# Reshaping an antibody interface on alanine dehydrogenase

A tryptophan, set on a short helix among acidic side chains, was the landmark of this site on a bacterial alanine dehydrogenase. The binder was an antibody Fv. All structures and binding effects here are computed predictions, and experiments might tell a different story.

Target sequence: MKIGVPKEIKDKENRVALTPAGARALVEAGHEVLVQGGAGLGSGFLDTEYLAAGARSVGVEEAWDAELVLKVKNPSNRNMAI

Starting Fv: VH: EVQLVESGGGLVQPGGSLRLSCAASGFTSRVLIIHWVRQAPGKGLEWVGWINIQRGLTDYADSVKGRFTISADTSKNTAYLQMNSLRAEDTAVYYCARLKDEDNYWGQGTLVTVSS VL: DIQMTQSPSSLSASVGDRVTITCRASQDVLDVFAWYQQKPGKAPKLLIYSASSLKSGVPSRFSGSGSGTDFTLTISSLQPEDFATYYCQQSQLEPYTFGQGTKVEIK

Folding the sequences together gives this model.
């Protein structure tokens, strides 16, 4: 399954829906993980960390055009799929 | 058949406003991102911004932020570029485009001329 | 912003020549990088995406290479229809930026 992680665009939103460790788990489960470039920077995660986890770094269109899109929704610690 | 058609270009005075339209058809994807890209006469390409038509989410280049607004009408599958406080340096052909890898499509462009 | 610098700005070559155009990014763009062709009066046309992937329908004489900051577009045997301006583009980080263009003229 293609799983997309777009960069959050809300003013001052520094969180990301998926960490590099989470991306590794999804890749090891057989998913294709597409992370928009810069999506993790506000949380201190470099794009190269996502690459090392087996994810792809992509543009905004590929991140949104995935079968499942992960986004930050709520101040709780859980992320939600769309 | 995927198609993007821009309209609304023309001559406008500095400080004026103009609204461009980008009508999209033939797309079957769950999410539709439309970019605006401009090209001044004899110059290169400059990214302006994008909209996710389904979600209404947008982002902009700093050069137009605060002056340009991208919006959409999902019932018409159409994106709009509202340009305010226009300057001579905004003179360009304006393209709307989908910039996805294999699904890379551009409209024909519409000319905006900002001149006294 | 990530500046994309193409070299050369223009070139003139004969049909059958090998043509090489380079693009340097001011910072790492990984492989989130594309090459476009634009003919006068027309919209740009994608040739190469993800640095080296040939878009469907593009002739195999076009190839792309590189990653990170240094990228190359090669036309292995220049044809008359390849007269155009070529642009590189990165989409790793917003604002997405294009190179200034390379005009290719056929003698």
């Amino acid at each position: 399954m293609k799983i997309g992680v777009p960069k959050e665009i809300k003013d001052k939103e520094n969180r990301v829906a998926l960490t590099p460790a989470g991306a590794r788990a999804l890749v090891e489960a057989g998913h294709e993980v597409l992370v928009q470039g810069g999506a993790g920077l506000g949380s201190g995660f470099l794009d190269t960390e996502y690459l090392a986890a087996g994810a792809r770094s992509v543009g905004v269109e590929e991140a949104w055009d995935a079968e499942l899109v992960l986004k930050v929704k709520n101040p709780s610690n859980r992320n939600m799929a769309i | 058949e995927v198609q993007l058609v821009e309209s609304g270009g023309g001559l406008v005075q500095p400080g004026g406003s103009l609204r461009l339209s980008c009508a999209a058809s033939g797309f079957t994807s769950r999410v539709l991102i439309i970019h605006w890209v401009r090209q001044a006469p004899g110059k290169g390409l400059e990214w302006v911004g994008w909209i996710n038509i389904q979600r209404g989410l947008t982002d902009y280049a700093d050069s137009v932020k605060g002056r340009f607004t991208i919006s959409a009408d999902t019932s018409k599958n159409t994106a709009y570029l509202q340009m305010n406080s226009l300057r001579a340096e905004d003179t360009a052909v304006y393209y709307c485009a989908r910039l996805k890898d294999e699904d890379n499509y551009w409209g024909q462009g519409t000319l905006v001329t900002v001149s006294s | 912003d990530i500046q994309m610098t193409q070299s050369p700005s223009s070139l003139s070559a004969s049909v059958g020549d090998r043509v090489t155009i380079t693009c340097r990014a001011s910072q790492d763009v990984l492989d989130v990088f594309a090459w476009y062709q634009q003919k006068p009066g027309k919209a740009p046309k994608l040739l190469i995406y993800s640095a080296s992937s040939l878009k469907s329908g593009v002739p195999s004489r076009f190839s792309g290479s590189g990653s990170g900051t240094d990228f190359t577009l090669t036309i292995s045997s220049l044809q008359p229809e390849d007269f155009a301006t070529y642009y590189c583009q990165q989409s790793q980080l917003e604002p997405y930026t294009f190179g200034q263009g390379t005009k290719v003229e056929i003698k």

The prefixes H: and L: mark the antibody's heavy and light chains, and unprefixed residues belong to the target. Numbering runs sequentially along each chain.

At the start, H:V31, H:I33, H:R55 and H:L57 surrounded the tryptophan, W64, while H:W50 rested against I9 and V60. CDR-H3 faced the acidic E61, E62 and D65. The light chain reached D47, L51, S57, V58 and V60. Each round was built on, and compared with, the best design so far, called the current lead.

## CDR-H3, CDR-L3 and the acidic patch

In round 1, our model estimated that H:V31T/H:K100F diminished binding. H:K100 had formed a salt bridge with D65 and a backbone hydrogen bond to E61. Phenylalanine still lay against the acidic residues but made neither bond, while H:T31 stayed on W64. H:H35 gained a hydrogen bond to E61, but those from H:D101 to E62 and H:L:96's counterpart on the light chain are best stated separately: H:D101 lost its backbone bond to E62, and L:Y96 lost its bond to V60. A nonpolar ring plausibly suited the carboxylates poorly, though the threonine may share the blame.

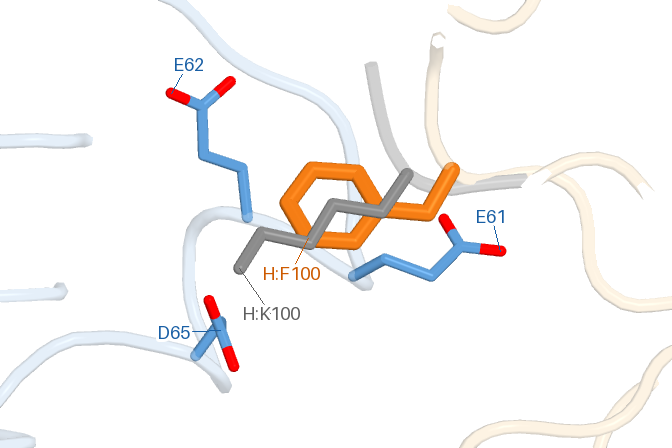
H:K100F beside E61, E62 and D65, with the old side chain gray, the new one orange and target residues blue. The close-ups each come from a single predicted structure, whose polar contacts are dashed; a bond that most other predictions lack is treated as absent in the text.

Incorporating H:S29N/L:Y96F in round 2 was predicted to reduce affinity. H:S29 had only grazed D65, and asparagine made no lasting contact. Phenylalanine remained against V60 but lacked the hydroxyl that had bonded to its backbone, and L:V32 slipped off S57. Which change mattered was unclear.

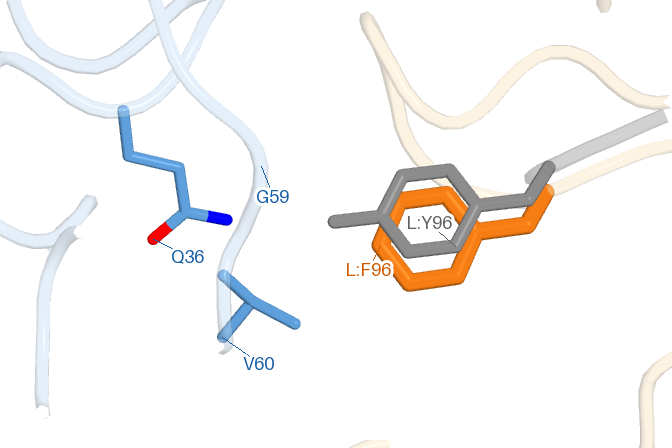
L:Y96F with Q36, G59 and V60.

The bottom line on H:K100F/L:Q92H, in round 3, was poorer predicted binding. The complex could not be placed reliably, so the new contacts were unknown. The mutations removed both the lysine paired with D65 and the glutamine that hydrogen-bonded to D47 and S57, which may have loosened both chains at once.

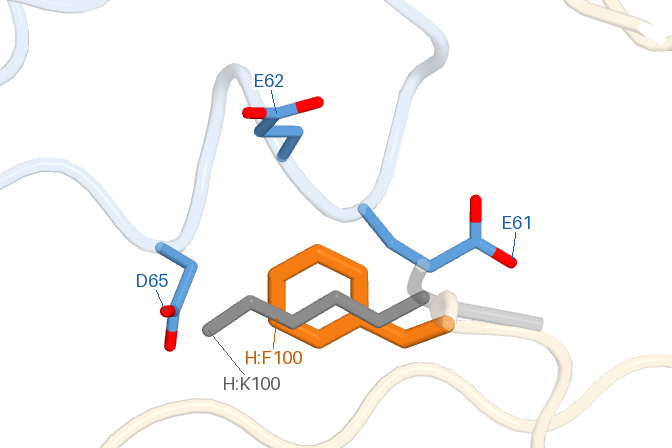
H:K100F with E61, E62 and D65.

For H:N52Q/L:L93V, in round 4, the computed effect on binding was unfavorable. Both positions were peripheral: H:N52 had brushed W64, and L:L93 had skimmed G37, G38 and L41. Only a faint contact between valine and G37 remained. Farther away, H:H35 gained a bond to E61, but CDR-H3 lost the H:R98 salt bridge to D65 and backbone bonds to E61 and E62. Small changes at the rim may have shifted the central loop.

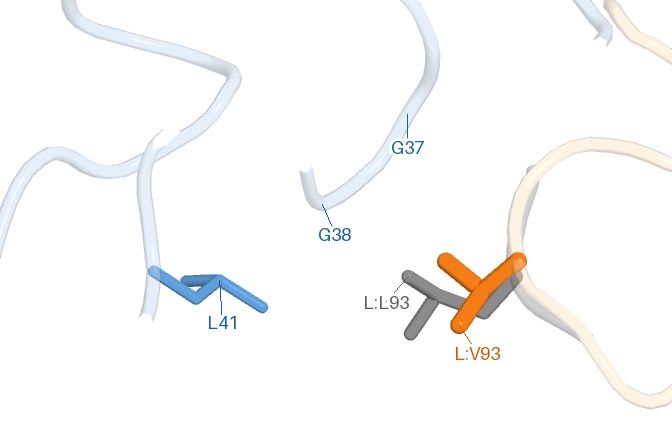
L:L93V with G37, G38 and L41.

Round 5's H:L99S/H:K100R variant was expected to bind on par with the current lead. Arginine preserved the salt bridge to D65, as a like-for-like charge might, although both positions lost their backbone bonds to E61. H:L32 picked up D65, while H:R98 let go of it and H:V31 and H:I33 left W64. The contacts did not explain why these losses cost so little. The starting design remained the lead.

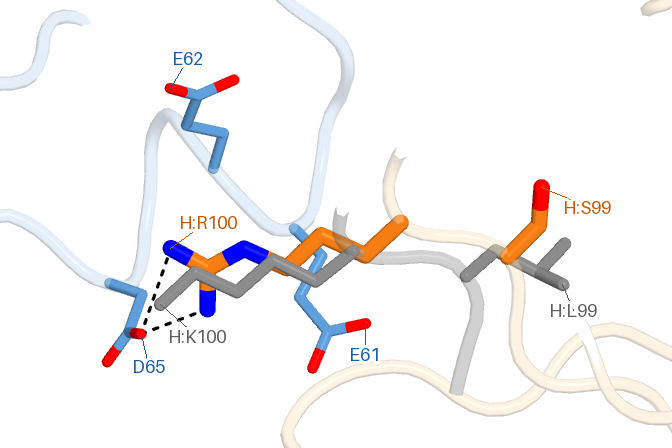
H:L99S and H:K100R with E61, E62 and D65.

## CDR-H1 and the surface around V60

In round 6, our model estimated that H:I33P/H:W50V sharply diminished binding. No dependable complex emerged. H:I33 had lain against E61 and W64, and H:W50 against I9 and V60. Valine offers far less surface than tryptophan, and proline constrains the backbone, so the pair probably disrupted the hydrophobic center of the interface.

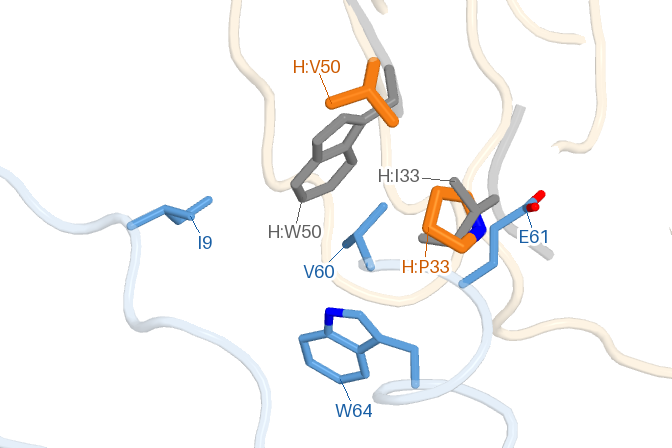
H:I33P and H:W50V, laid onto the earlier design's pose, with I9, V60, E61 and W64.

Incorporating H:R30Y/L:Y96F in round 7 was predicted to lower affinity. Neither arginine nor tyrosine at H:30 held a contact with the target. As in round 2, L:F96 stayed against V60 without the hydrogen bond, and L:V32 lost S57. The repeat cast suspicion on phenylalanine here, although it was never tested alone.

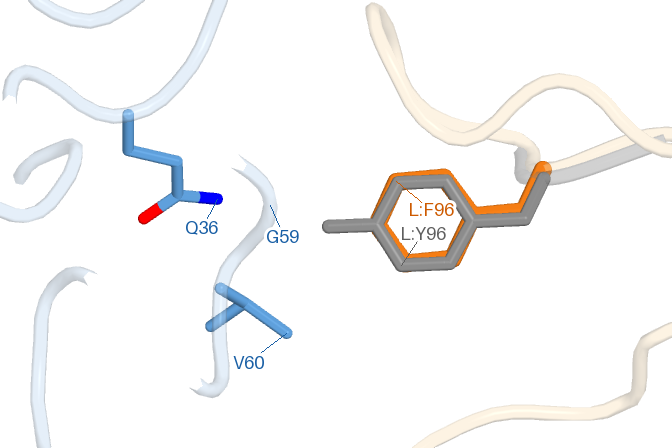
L:Y96F with Q36, G59 and V60.

The bottom line on round 8's H:I33K/H:D101F was much poorer predicted binding. Again the antibody found no reliable placement. H:D101 had lain against E62 and bonded to it through the backbone, despite their matching charges. Phenylalanine removed that repulsion but added bulk, while lysine put a charge where isoleucine had met W64. Either could have upset the fit, and the lead stayed unchanged.

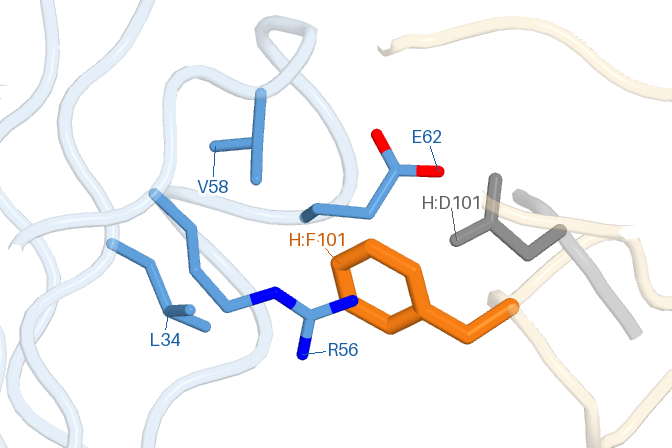
H:D101F with L34, R56, V58 and E62.

## The flanks of the W64 helix

For H:R55L/H:L99M, in round 9, the computed effect on binding was essentially nil. H:R55 had touched W64 and I82, and the shorter leucine kept only W64, apparently an acceptable partner for a nonpolar chain. H:M99 retained the bond to E61, which used the backbone and so did not call for leucine specifically.

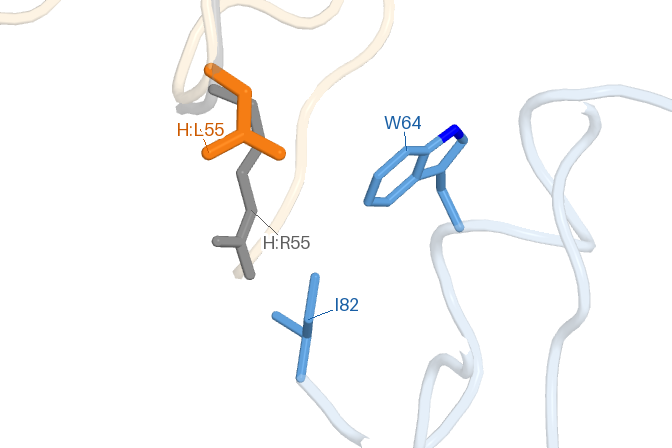
H:R55L with W64 and I82.

The H:R55L/H:L99F variant of round 10 was expected to bind about as well as the current lead. H:L55 again rested on W64, but H:F99 only grazed E61 and E62 and lost the backbone bond. The H:K100 bond to E61, the H:R98 salt bridge and the L:V32 contact with V58 also went, while H:V31 gained D65. The contacts gave no clear reason for the tie.

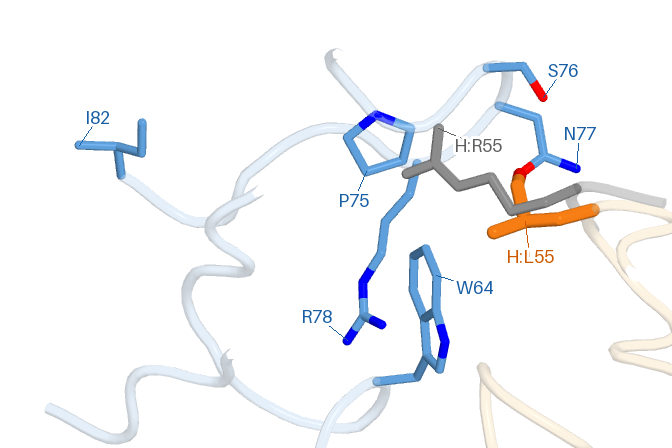
H:R55L with W64, P75, S76, N77, R78 and I82.

In round 11, our model estimated that H:R30P/L:Y96S left binding about the same. H:30 remained out of contact. Serine gave up both the packing and the hydrogen bond at V60, while H:D101 lost its bond to E62 and L:V32 left S57. Losing tyrosine's hydrogen bond therefore could not by itself explain rounds 2 and 7, and the contacts left the difference unresolved. None of these three variants was carried forward.

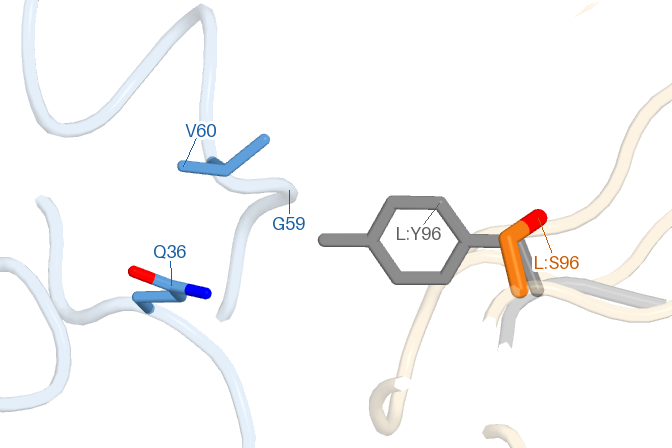
L:Y96S with Q36, G59 and V60.

Incorporating H:R55L/H:K100H in round 12 was predicted to boost affinity. Leucine again kept W64 and gave up I82. Histidine lay against E61, E62 and D65, replacing the salt bridge with a hydrogen bond to D65. H:H35 gained a bond to E61, and H:R98 lost its salt bridge. Since H:R55L had appeared in two neutral pairs, histidine was the likelier contributor, though it was not isolated. Unlike phenylalanine, its ring can hydrogen-bond to a carboxylate. This variant became the current lead.

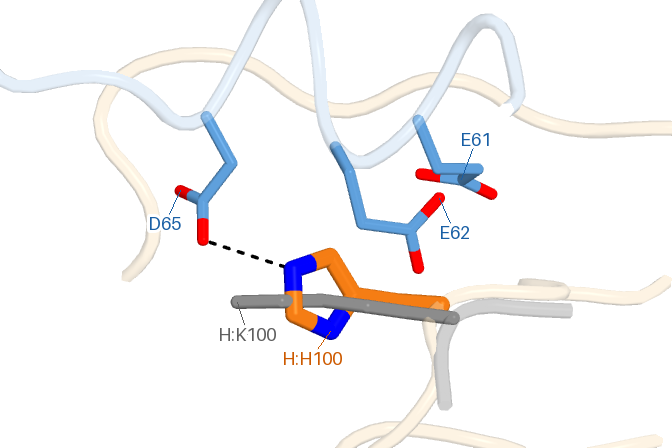
H:K100H with E61, E62 and D65.

## The light-chain loops and CDR-H1

The bottom line on H:I33Q/L:S91D, in round 13, was far poorer predicted binding. With no trustworthy complex, only the old contacts could be read. H:I33 had spanned V60, E61 and W64 in the current lead, and L:S91 had lightly touched V58 and G59. Glutamine made a hydrophobic contact point polar, and aspartate probably brought another negative charge near the acidic patch. Both mutations were dropped.

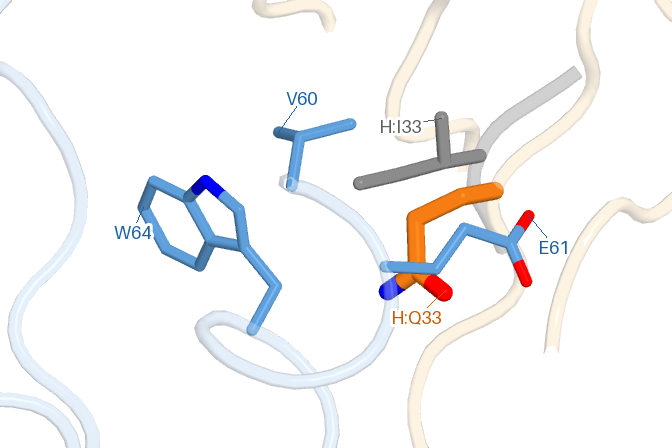
H:I33Q with V60, E61 and W64.

For L:L30F/L:S50R, in round 14, the computed effect on binding was favorable. L:L30 had reached only L51, whereas the broader phenylalanine covered D47, T48 and L51 along their helix. L:S50 had hardly reached R56, and arginine now lay against it. Two arginines can stack despite their like charges, so added surface at either position may have outweighed the repulsion and the loss of the H:W50 contact with I9. Both mutations joined the lead.

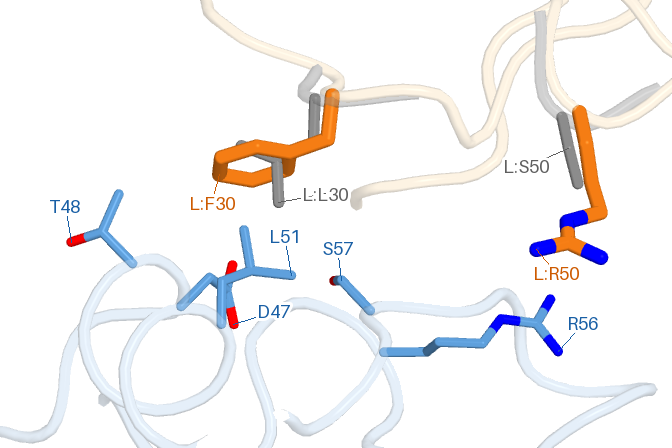
L:L30F and L:S50R with D47, T48, L51, R56 and S57.

Round 15's H:V31I/L:S91K variant was expected to bind more strongly than the current lead. By then H:V31 only grazed W64, and the slightly larger isoleucine restored close contact. L:K91 traded serine's faint contacts with V58 and G59 for a salt bridge to E62. Both changes made chemical sense, but their shares could not be separated. Both were kept.

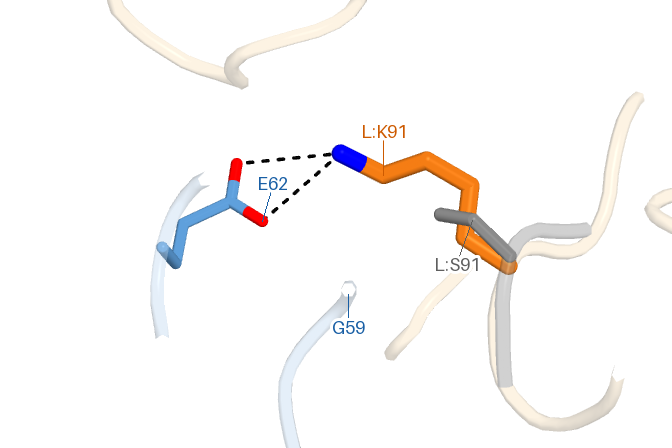
L:S91K with G59 and E62.

## The assembled interface

The best design overall combined H:V31I/H:R55L/H:K100H with L:L30F/L:S50R/L:S91K. It was predicted to bind far better than the starting antibody, with a confidently modelled interface.

Final Fv: VH: EVQLVESGGGLVQPGGSLRLSCAASGFTSRILIIHWVRQAPGKGLEWVGWINIQLGLTDYADSVKGRFTISADTSKNTAYLQMNSLRAEDTAVYYCARLHDEDNYWGQGTLVTVSS VL: DIQMTQSPSSLSASVGDRVTITCRASQDVFDVFAWYQQKPGKAPKLLIYRASSLKSGVPSRFSGSGSGTDFTLTISSLQPEDFATYYCQQKQLEPYTFGQGTKVEIK

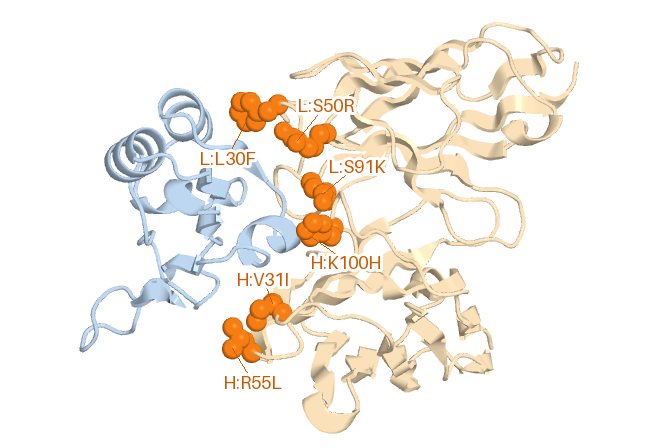
The whole final complex, with the target pale blue, the binder pale orange and side chains that differ from the start as orange spheres.

## What the target wants

The predictions favored nonpolar side chains around W64, V60 and I9: isoleucine at H:31 and H:33, tryptophan at H:50, and leucine at H:55 and H:57. H:33 looked least forgiving, since proline, lysine and glutamine each appeared in a large predicted loss, always alongside another mutation.

At the acidic patch, they favored hydrogen-bond donors and positive charge: H:H35 for E61, L:K91 for E62 and H:H100 for D65, supported by backbone bonds from CDR-H3. The side chain at H:99 was comparatively free to vary. On the light-chain side, the best design placed an aromatic ring at L:30 over D47, T48 and L51, a long side chain at L:50 against R56, and L:Q92 within bonding reach of D47 and S57.

The predictions argued against replacing H:I33 and against phenylalanine at H:100 or L:96. Shrinking H:W50 and introducing L:D91 or H:F101 also looked risky, although each was tried only together with a change at H:33.